# Nanobody design against a Rhodothermales glyoxalase

Target glyoxalase sequence: MTERDRILLSLRPDVYASPAAATTELEAFLHRTLRPVLKLQNETLLALVAADVRKRVPGFDGFAPDDQRERLAETLRRDSRLKRVLLGVVYGALTQGELAFALAHEPEVRRRVVALLAERVTSQTGTVAGAV

Starting nanobody, numbered sequentially rather than by an antibody scheme: EVQLVESGGGLVQPGGSLRLSCAASGFIFSLSELSWVRQAPGKGLEWVSYIDGFLGTTNYADSVKGRFTISRDNSKNTLYLQMNSLRAEDTASYYCARRDEYQDGLDVWGQGTLVTVSS

Backbone model:
């Protein structure tokens, strides 16, 4: 394990633990790696989404909360450019071993990261709107 | 506002079955990780099951594994718990709850529905 990897692991916050043991390696990776990394990177991820919203959605701050949430969900579904940037933020915070696992299971890990990003962003619509 | 409303509880004999429902509003249901949690009279909370928001992966407490099935219908924004082979120790108030990925925990709870398993 490299020095960089040791430091990356030390930065990760605690997350709500699943009461049940993971049933697959992918489920374990979700909880033990992806959720802590997403929590660590929360402010960076939201800032990048807010910057995109500034360019693409004039008047976003004035939308009703439900409309804000749905517009953000749509953006994360349809904006492949933004998704690649956000994925890069997540992957860039992985250890060498974790990145190797993610690349070996790339279609599944990518889909789970995008789903978690969508949930995280849409549960913080007020923060995103405030940054715009 | 985020709301979760449970229904389907009642009195049932040992060995019987019940299906609980949880109607959801105010959030993107299909993205959310959702759980069933129960509380027996005079006891603490016991997590029962969850369903993953994206892939629908499910997990269960050992005490209910093989007897209970969690599922959801995204077209109806409704979470379900099918409870089979009920036992007296399953008597509890059953709550549905949502995991908030930002707050990192079960942040929204329903009011609960009572299940009584008794002769």
């Amino acid at each position: 394990m490299t020095e960089r990897d040791r430091i990356l692991l030390s930065l990760r916050p605690d997350v709500y633990a699943s009461p049940a043991a993971a049933t697959t390696e992918l489920e374990a990776f979700l909880h033990r790696t992806l959720r802590p990394v997403l929590k660590l990177q929360n402010e960076t991820l939201l800032a990048l989404v807010a910057a995109d919203v500034r360019k693409r959605v004039p008047g976003f701050d004035g939308f009703a909360p439900d409309d804000q949430r749905e517009r953000l969900a749509e953006t994360l579904r349809r904006d492949s450019r933004l998704k690649r940037v956000l994925l890069g933020v997540v992957y860039g915070a992985l250890t060498q071993g974790e990145l190797a696992f993610a690349l070996a299971h790339e279609p599944e890990v990518r889909r789970r990261v995008v789903a978690l990003l969508a949930e995280r962003v849409t549960s913080q619509t007020g923060t995103v709107a405030g940054a715009v | 506002e985020v709301q979760l409303v449970e229904s389907g509880g009642g009195l049932v004999q040992p060995g019987g079955s019940l299906r609980l429902s949880c109607a959801a509003s105010g959030f993107i249901f299909s993205l959310s990780e959702l759980s069933w949690v129960r509380q027996a009279p005079g006891k603490g909370l016991e997590w029962v099951s969850y369903i993953d928001g994206f892939l629908g992966t499910t997990n269960y407490a050992d005490s209910v594994k093989g007897r209970f099935t969690i599922s959801r219908d995204n077209s109806k924004n409704t979470l379900y718990l099918q409870m089979n082979s009920l036992r007296a120790e399953d008597t509890a108030s059953y709550y549905c709850a949502r995991r908030d990925e930002y707050q990192d925990g079960l942040d929204v709870w329903g009011q609960g529905t009572l299940v009584t398993v008794s002769s």

All structures and effects on binding reported here came from computation, not experiment.

## Candidate 1

Relative to the starting nanobody, tyrosine in place of Leu55 (CDR2) and arginine in place of Tyr102 (CDR3) made the predicted interaction weaker. Leu55 had rested against target Arg112, and Tyr102 against target Asn42 and Gln124. The candidate had no reliable pose, so its new contacts were unknown.

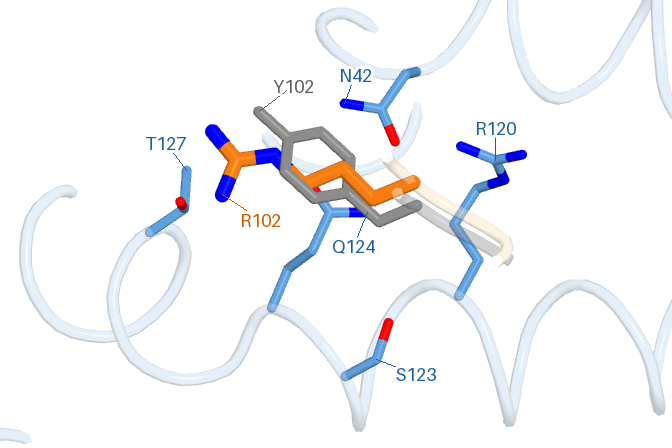
Arginine in place of Tyr102 near target Asn42 and Gln124, with the old side chain gray, the new one orange and target residues blue. The close-ups each come from a single predicted structure, whose polar contacts are dashed; some don't hold up in repeat predictions, and the text doesn't count them.

## Candidate 2

With aspartate in place of Glu33 (CDR1), tyrosine in place of Arg99 and valine in place of Tyr102 (both CDR3), the binder was predicted to underperform the parent, the best design so far. Glu33 had formed a salt bridge with target Arg35, which a shorter acid might reach less easily. An uncertain pose left this unconfirmed.

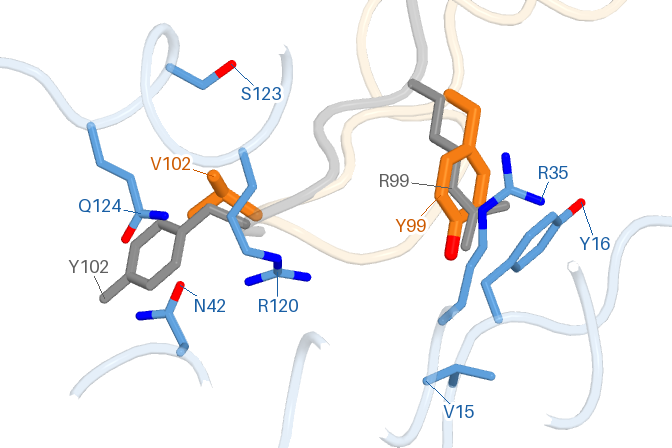
Tyrosine in place of Arg99 and valine in place of Tyr102, with target Tyr16, Arg35 and Gln124.

## Candidate 3

The variant with phenylalanine in place of Leu55, tyrosine in place of Arg99, valine in place of Tyr102 and leucine in place of Asp104 (CDR3) was a stronger predicted binder than the parent.

Phe55 lay against target Glu108 as well as Arg112. Tyr99 kept contact with target Arg35 without placing a positive charge beside it, plausibly relieving repulsion. Val102 still touched target Gln124. Leu104 gave up a salt bridge to target Lys39 but nestled against Val15, Arg35 and Lys39, whose long side chains offer nonpolar surface. Its backbone hydrogen-bonded to that of target Tyr16. No swap could be credited alone, and all four were carried forward.

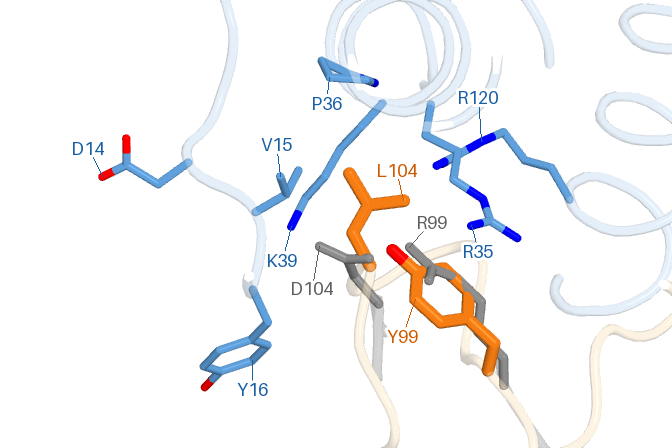
Leucine in place of Asp104 and tyrosine in place of Arg99, with target Val15, Tyr16, Arg35 and Lys39.

## Candidate 4

Threonine in place of Gly26 (CDR1), threonine in place of Asn59 (CDR2) and lysine in place of Tyr99 weakened the modelled interaction. Gly26 had only grazed target Arg69, whereas Asn59 had hydrogen-bonded to the backbone of target Ala21. Lysine may have brought back repulsion with target Arg35, though no dependable pose emerged.

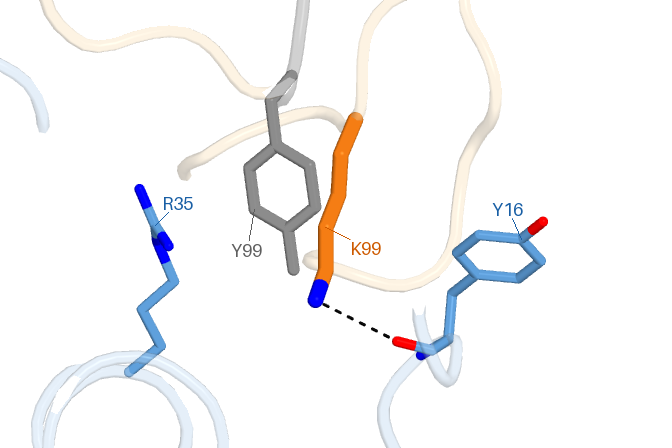
Lysine in place of Tyr99, with target Tyr16 and Arg35.

## Candidate 5

With aspartate in place of Glu33, valine in place of Tyr50 (CDR2) and valine in place of Arg98 (CDR3), the binder fell short of the parent in the prediction. Asp33 still paired with target Arg35, and Val50 met target Ala20, but Val98 lost the salt bridge to target Glu119. Binder Asp52 also lost its bridge to target Arg112 and sat near the like-charged Glu27. Poorer charge pairing probably contributed.

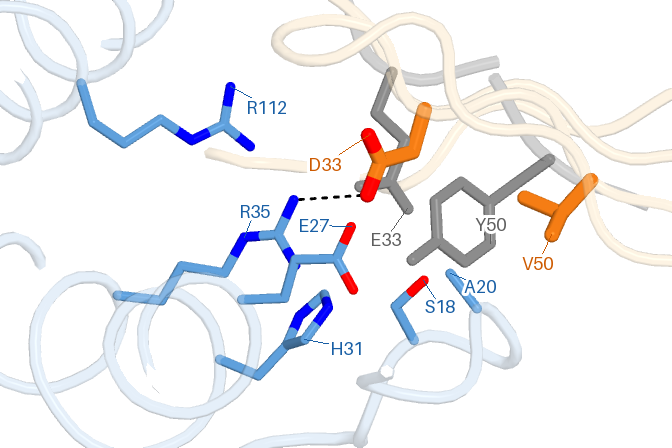
Aspartate in place of Glu33 and valine in place of Tyr50, with target Ala20, Glu27 and Arg35.

## Candidate 6

The candidate with alanine in place of Ser32 (CDR1), leucine in place of Phe54 (CDR2), tyrosine in place of Glu101 (CDR3) and phenylalanine in place of Val102 was predicted to bind far more weakly. It could not be placed reliably. Glu101 had bridged to target Arg35 while lying against Leu116 and Glu119, so losing its charge was one plausible cause.

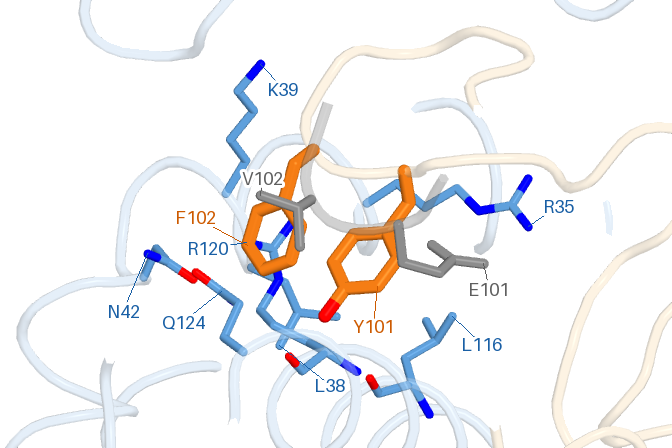
Tyrosine in place of Glu101 and phenylalanine in place of Val102, laid onto the parent's pose near target Arg35 and Gln124.

## Candidate 7

Relative to the parent, valine in place of Leu31 (CDR1), aspartate in place of Tyr99 and aspartate in place of Glu101 made the computed interaction much weaker. Leu31 had touched target Ala118 and Glu119, and the other two had touched target Arg35. The pose was unresolved, but all three side chains became shorter, and extra negative charge apparently did not compensate.

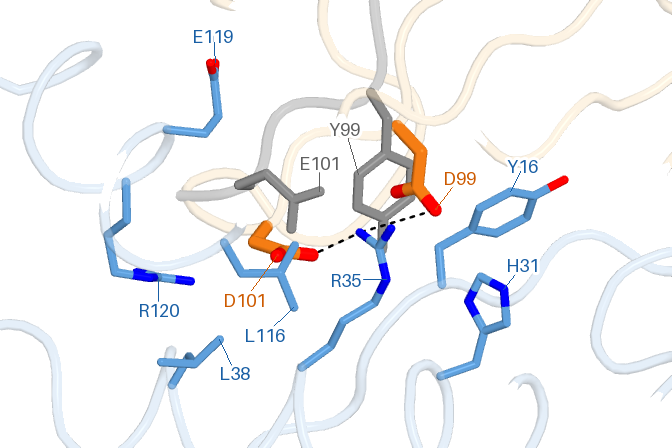
Aspartate in place of both Glu101 and Tyr99, with target Arg35, Glu119 and Arg120.

## Candidate 8

With serine in place of Arg98, aspartate in place of Tyr99 and tryptophan in place of Leu104, the binder was predicted to trail the parent badly. Serine could not form the salt bridge to target Glu119, and tryptophan may have been too bulky beside target Val15 and Lys39. No trustworthy pose was available to check this.

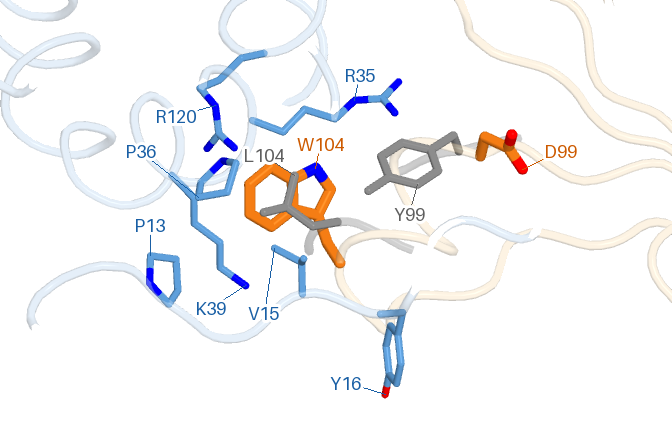
Tryptophan in place of Leu104 and aspartate in place of Tyr99, laid onto the parent's pose near target Val15, Arg35 and Lys39.

## Candidate 9

The variant with serine in place of Gly53 (CDR2) and valine in place of Phe54 was about level with the parent in predicted binding. Neither residue at 53 made lasting contact. Val54 only brushed target Arg111 and Ala115, where the ring had rested, suggesting that the ring was dispensable. The parent was retained.

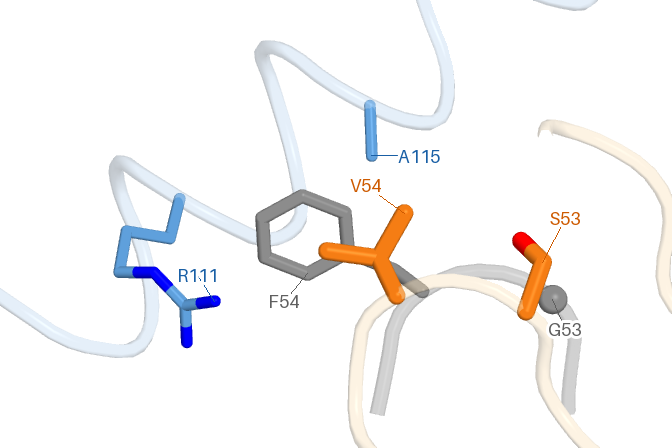
Valine in place of Phe54 and serine in place of Gly53, with target Arg111 and Ala115.

## Candidate 10

Aspartate in place of Glu33 together with valine in place of Phe54 weakened the predicted interaction. The pose was uncertain. Because Val54 had been tolerated in candidate 9, suspicion fell on shortening the acid that faced target Arg35, although that swap was not tested alone.

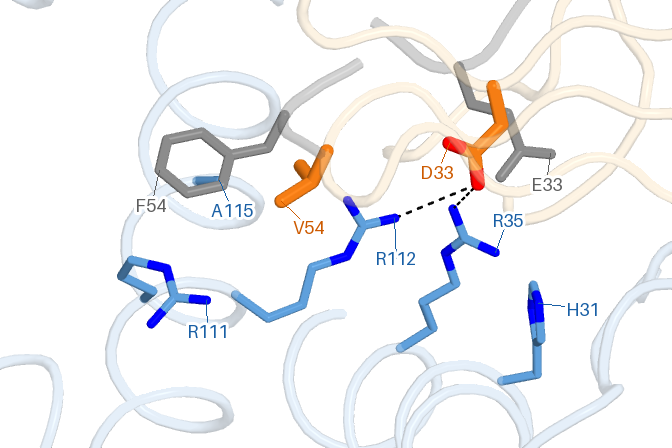
Valine in place of Phe54 and aspartate in place of Glu33, with target Arg35, Arg111 and Ala115.

## Candidate 11

With phenylalanine in place of Gly26, serine in place of Asn59 and threonine in place of Val102, the binder greatly underperformed the parent in the model. The swaps added bulk near target Arg69, shortened the hydrogen-bond partner of target Ala21 and put a hydroxyl by target Gln124. Without a settled pose, their effects could not be separated.

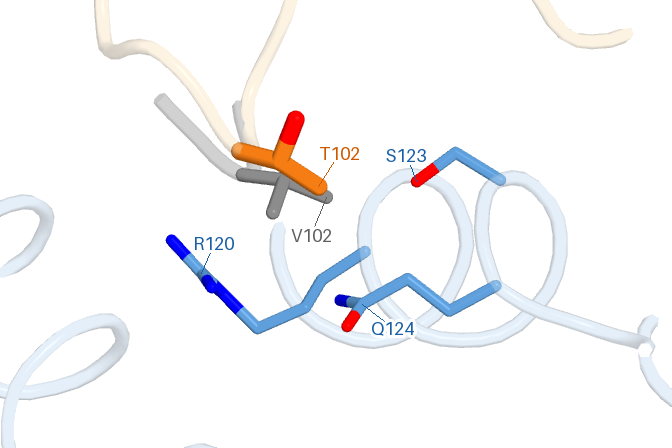
Threonine in place of Val102, with target Arg120, Ser123 and Gln124.

## Candidate 12

The candidate with alanine in place of Ser32 and valine in place of Phe54 was a stronger predicted binder than the parent. Ala32 lost the hydrogen bond to target Glu119 and only skimmed it, while Val54 sat against target Ala115 without the ring's contact to Arg111. These contacts did not explain the gain. Both swaps were carried forward.

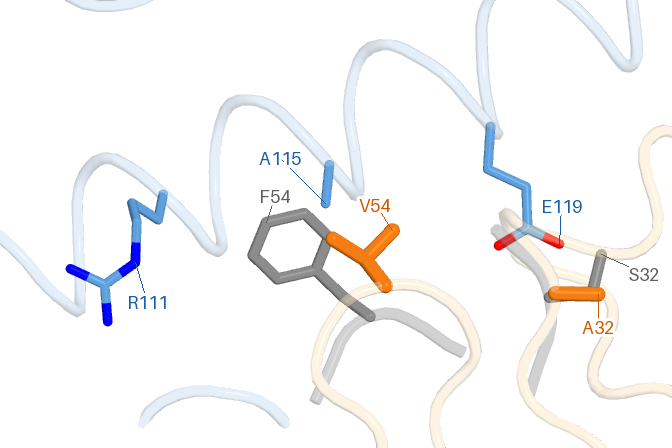
Valine in place of Phe54 and alanine in place of Ser32, with target Arg111, Ala115 and Glu119.

## Candidate 13

Relative to the parent, aspartate in place of Glu33, methionine in place of Leu34 (CDR1) and arginine in place of Gln103 (CDR3) made the modelled interaction weaker. Asp33 paired with target Arg112 as well as Arg35, so extra salt bridges did not guarantee a gain. Position 34 stayed clear of the target. Arg103 lacked the backbone hydrogen bond that Gln103 had made to target Lys39, a possible cost.

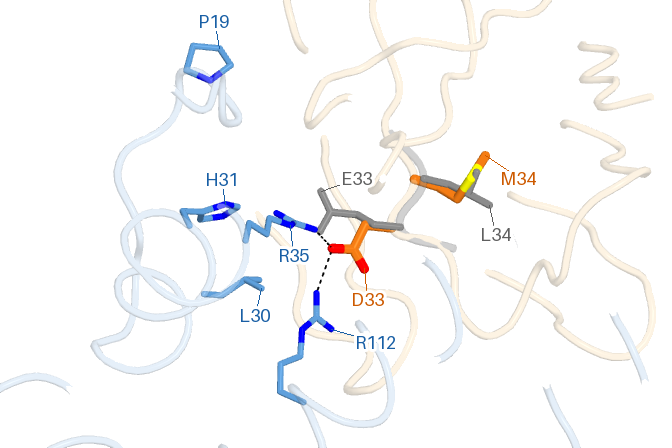
Aspartate in place of Glu33 and methionine in place of Leu34, with target His31, Arg35 and Arg112.

## Candidate 14

With isoleucine in place of Leu31 and arginine in place of Leu104, the binder was predicted to fall far behind the parent. No credible pose was found. Arginine would have put a positive charge beside target Arg35 and Lys39, and isoleucine's earlier branching may have fitted poorly against target Ala118.

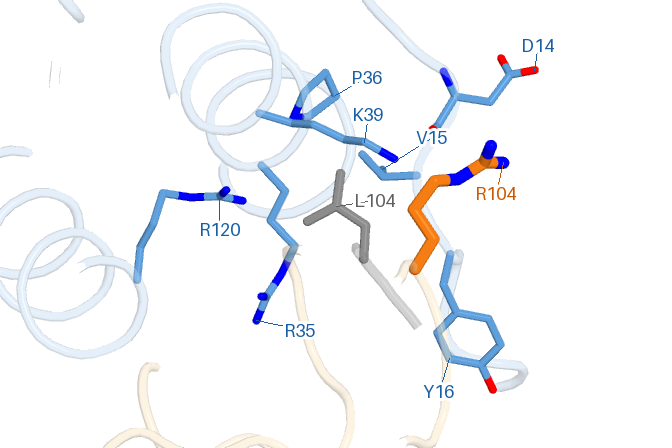
Arginine in place of Leu104, with target Val15, Arg35 and Lys39.

## Candidate 15

The variant with leucine in place of Phe55, tyrosine in place of Asn59, methionine in place of Leu104 and serine in place of Gly105 (CDR3) was a much weaker predicted binder. Phe55 had lain against target Arg111 and Arg112, and Asn59 and Leu104 had also made contacts, while Gly105 had no lasting one. The pose was too uncertain to show which swap mattered.

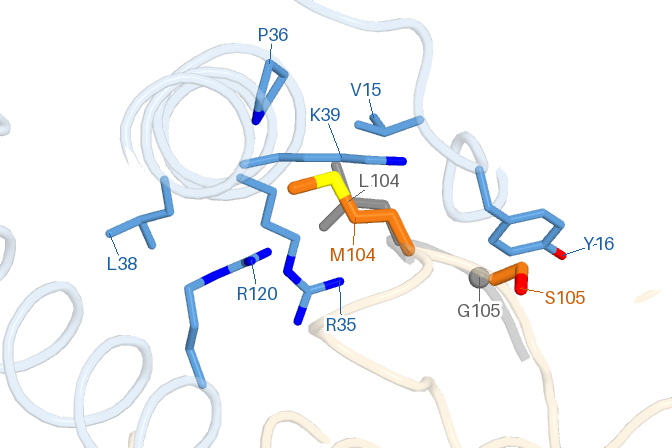
Methionine in place of Leu104 and serine in place of Gly105, with target Val15, Arg35 and Lys39.

## Candidate 16

Serine in place of Gly53, arginine in place of Gln103 and glycine in place of Asp107 (CDR3) strengthened the predicted interaction. Ser53 lightly touched target Ala115, Arg103 kept the backbone hydrogen bond to target Lys39, and position 107 remained out of contact. Elsewhere, binder Val54 shifted from target Ala115 to Arg112, Phe55 regained target Glu108, and Arg98 regained its salt bridge to target Glu119. The benefit therefore seemed indirect, perhaps from repositioned loops. All three swaps were kept.

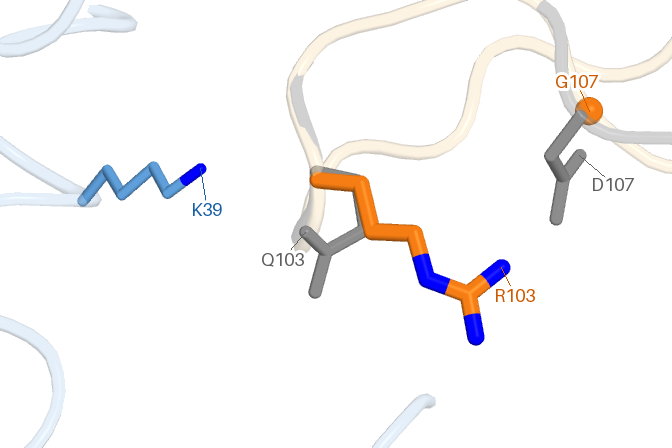
Arginine in place of Gln103 and glycine in place of Asp107, with target Lys39.

## Final design and what the predictions favored

Candidate 16 was the best overall, with far stronger predicted binding than the start and a moderately confident interface. It combined the swaps of candidates 3, 12 and 16.

Final sequence: EVQLVESGGGLVQPGGSLRLSCAASGFIFSLAELSWVRQAPGKGLEWVSYIDSVFGTTNYADSVKGRFTISRDNSKNTLYLQMNSLRAEDTASYYCARYDEVRLGLGVWGQGTLVTVSS

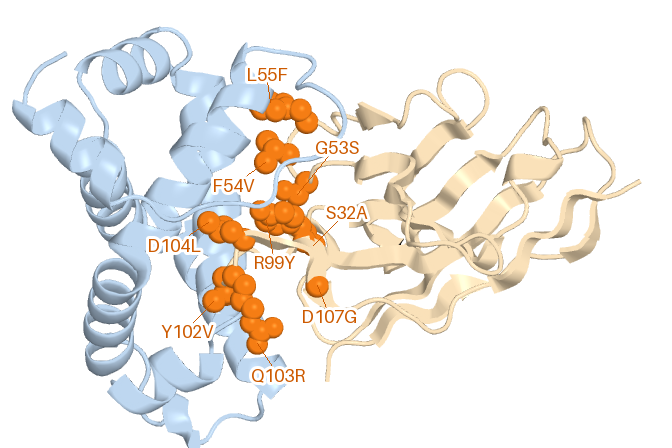
The final complex, with the target pale blue, the binder pale orange and side chains that differ from the start as orange spheres.

The predictions favored glutamates at binder positions 33 and 101 to pair with target Arg35, an uncharged tyrosine at 99 beside it, and leucine at 104 against target Val15, Arg35 and Lys39. Binder Asp52 and Arg98 supplied complementary charges to target Arg112 and Glu119, while Phe55 laid its ring against target Glu108, Arg111 and Arg112. Small side chains sufficed at 32, 54 and 102.

The favored design also kept nonpolar Ile28, Leu31, Trp47 and Leu106 against target Thr122, Ala118, Pro19 and Tyr16, respectively. Binder Tyr50 hydrogen-bonded to target Glu27 and His31, and Asn59 to the backbone of target Ala21.

Since swaps always came in groups, the cautions were inferences. The predictions argued against aspartate at 33 or 101, either charge at 99, tryptophan or arginine at 104, and replacing Leu31, Asn59 or Arg98.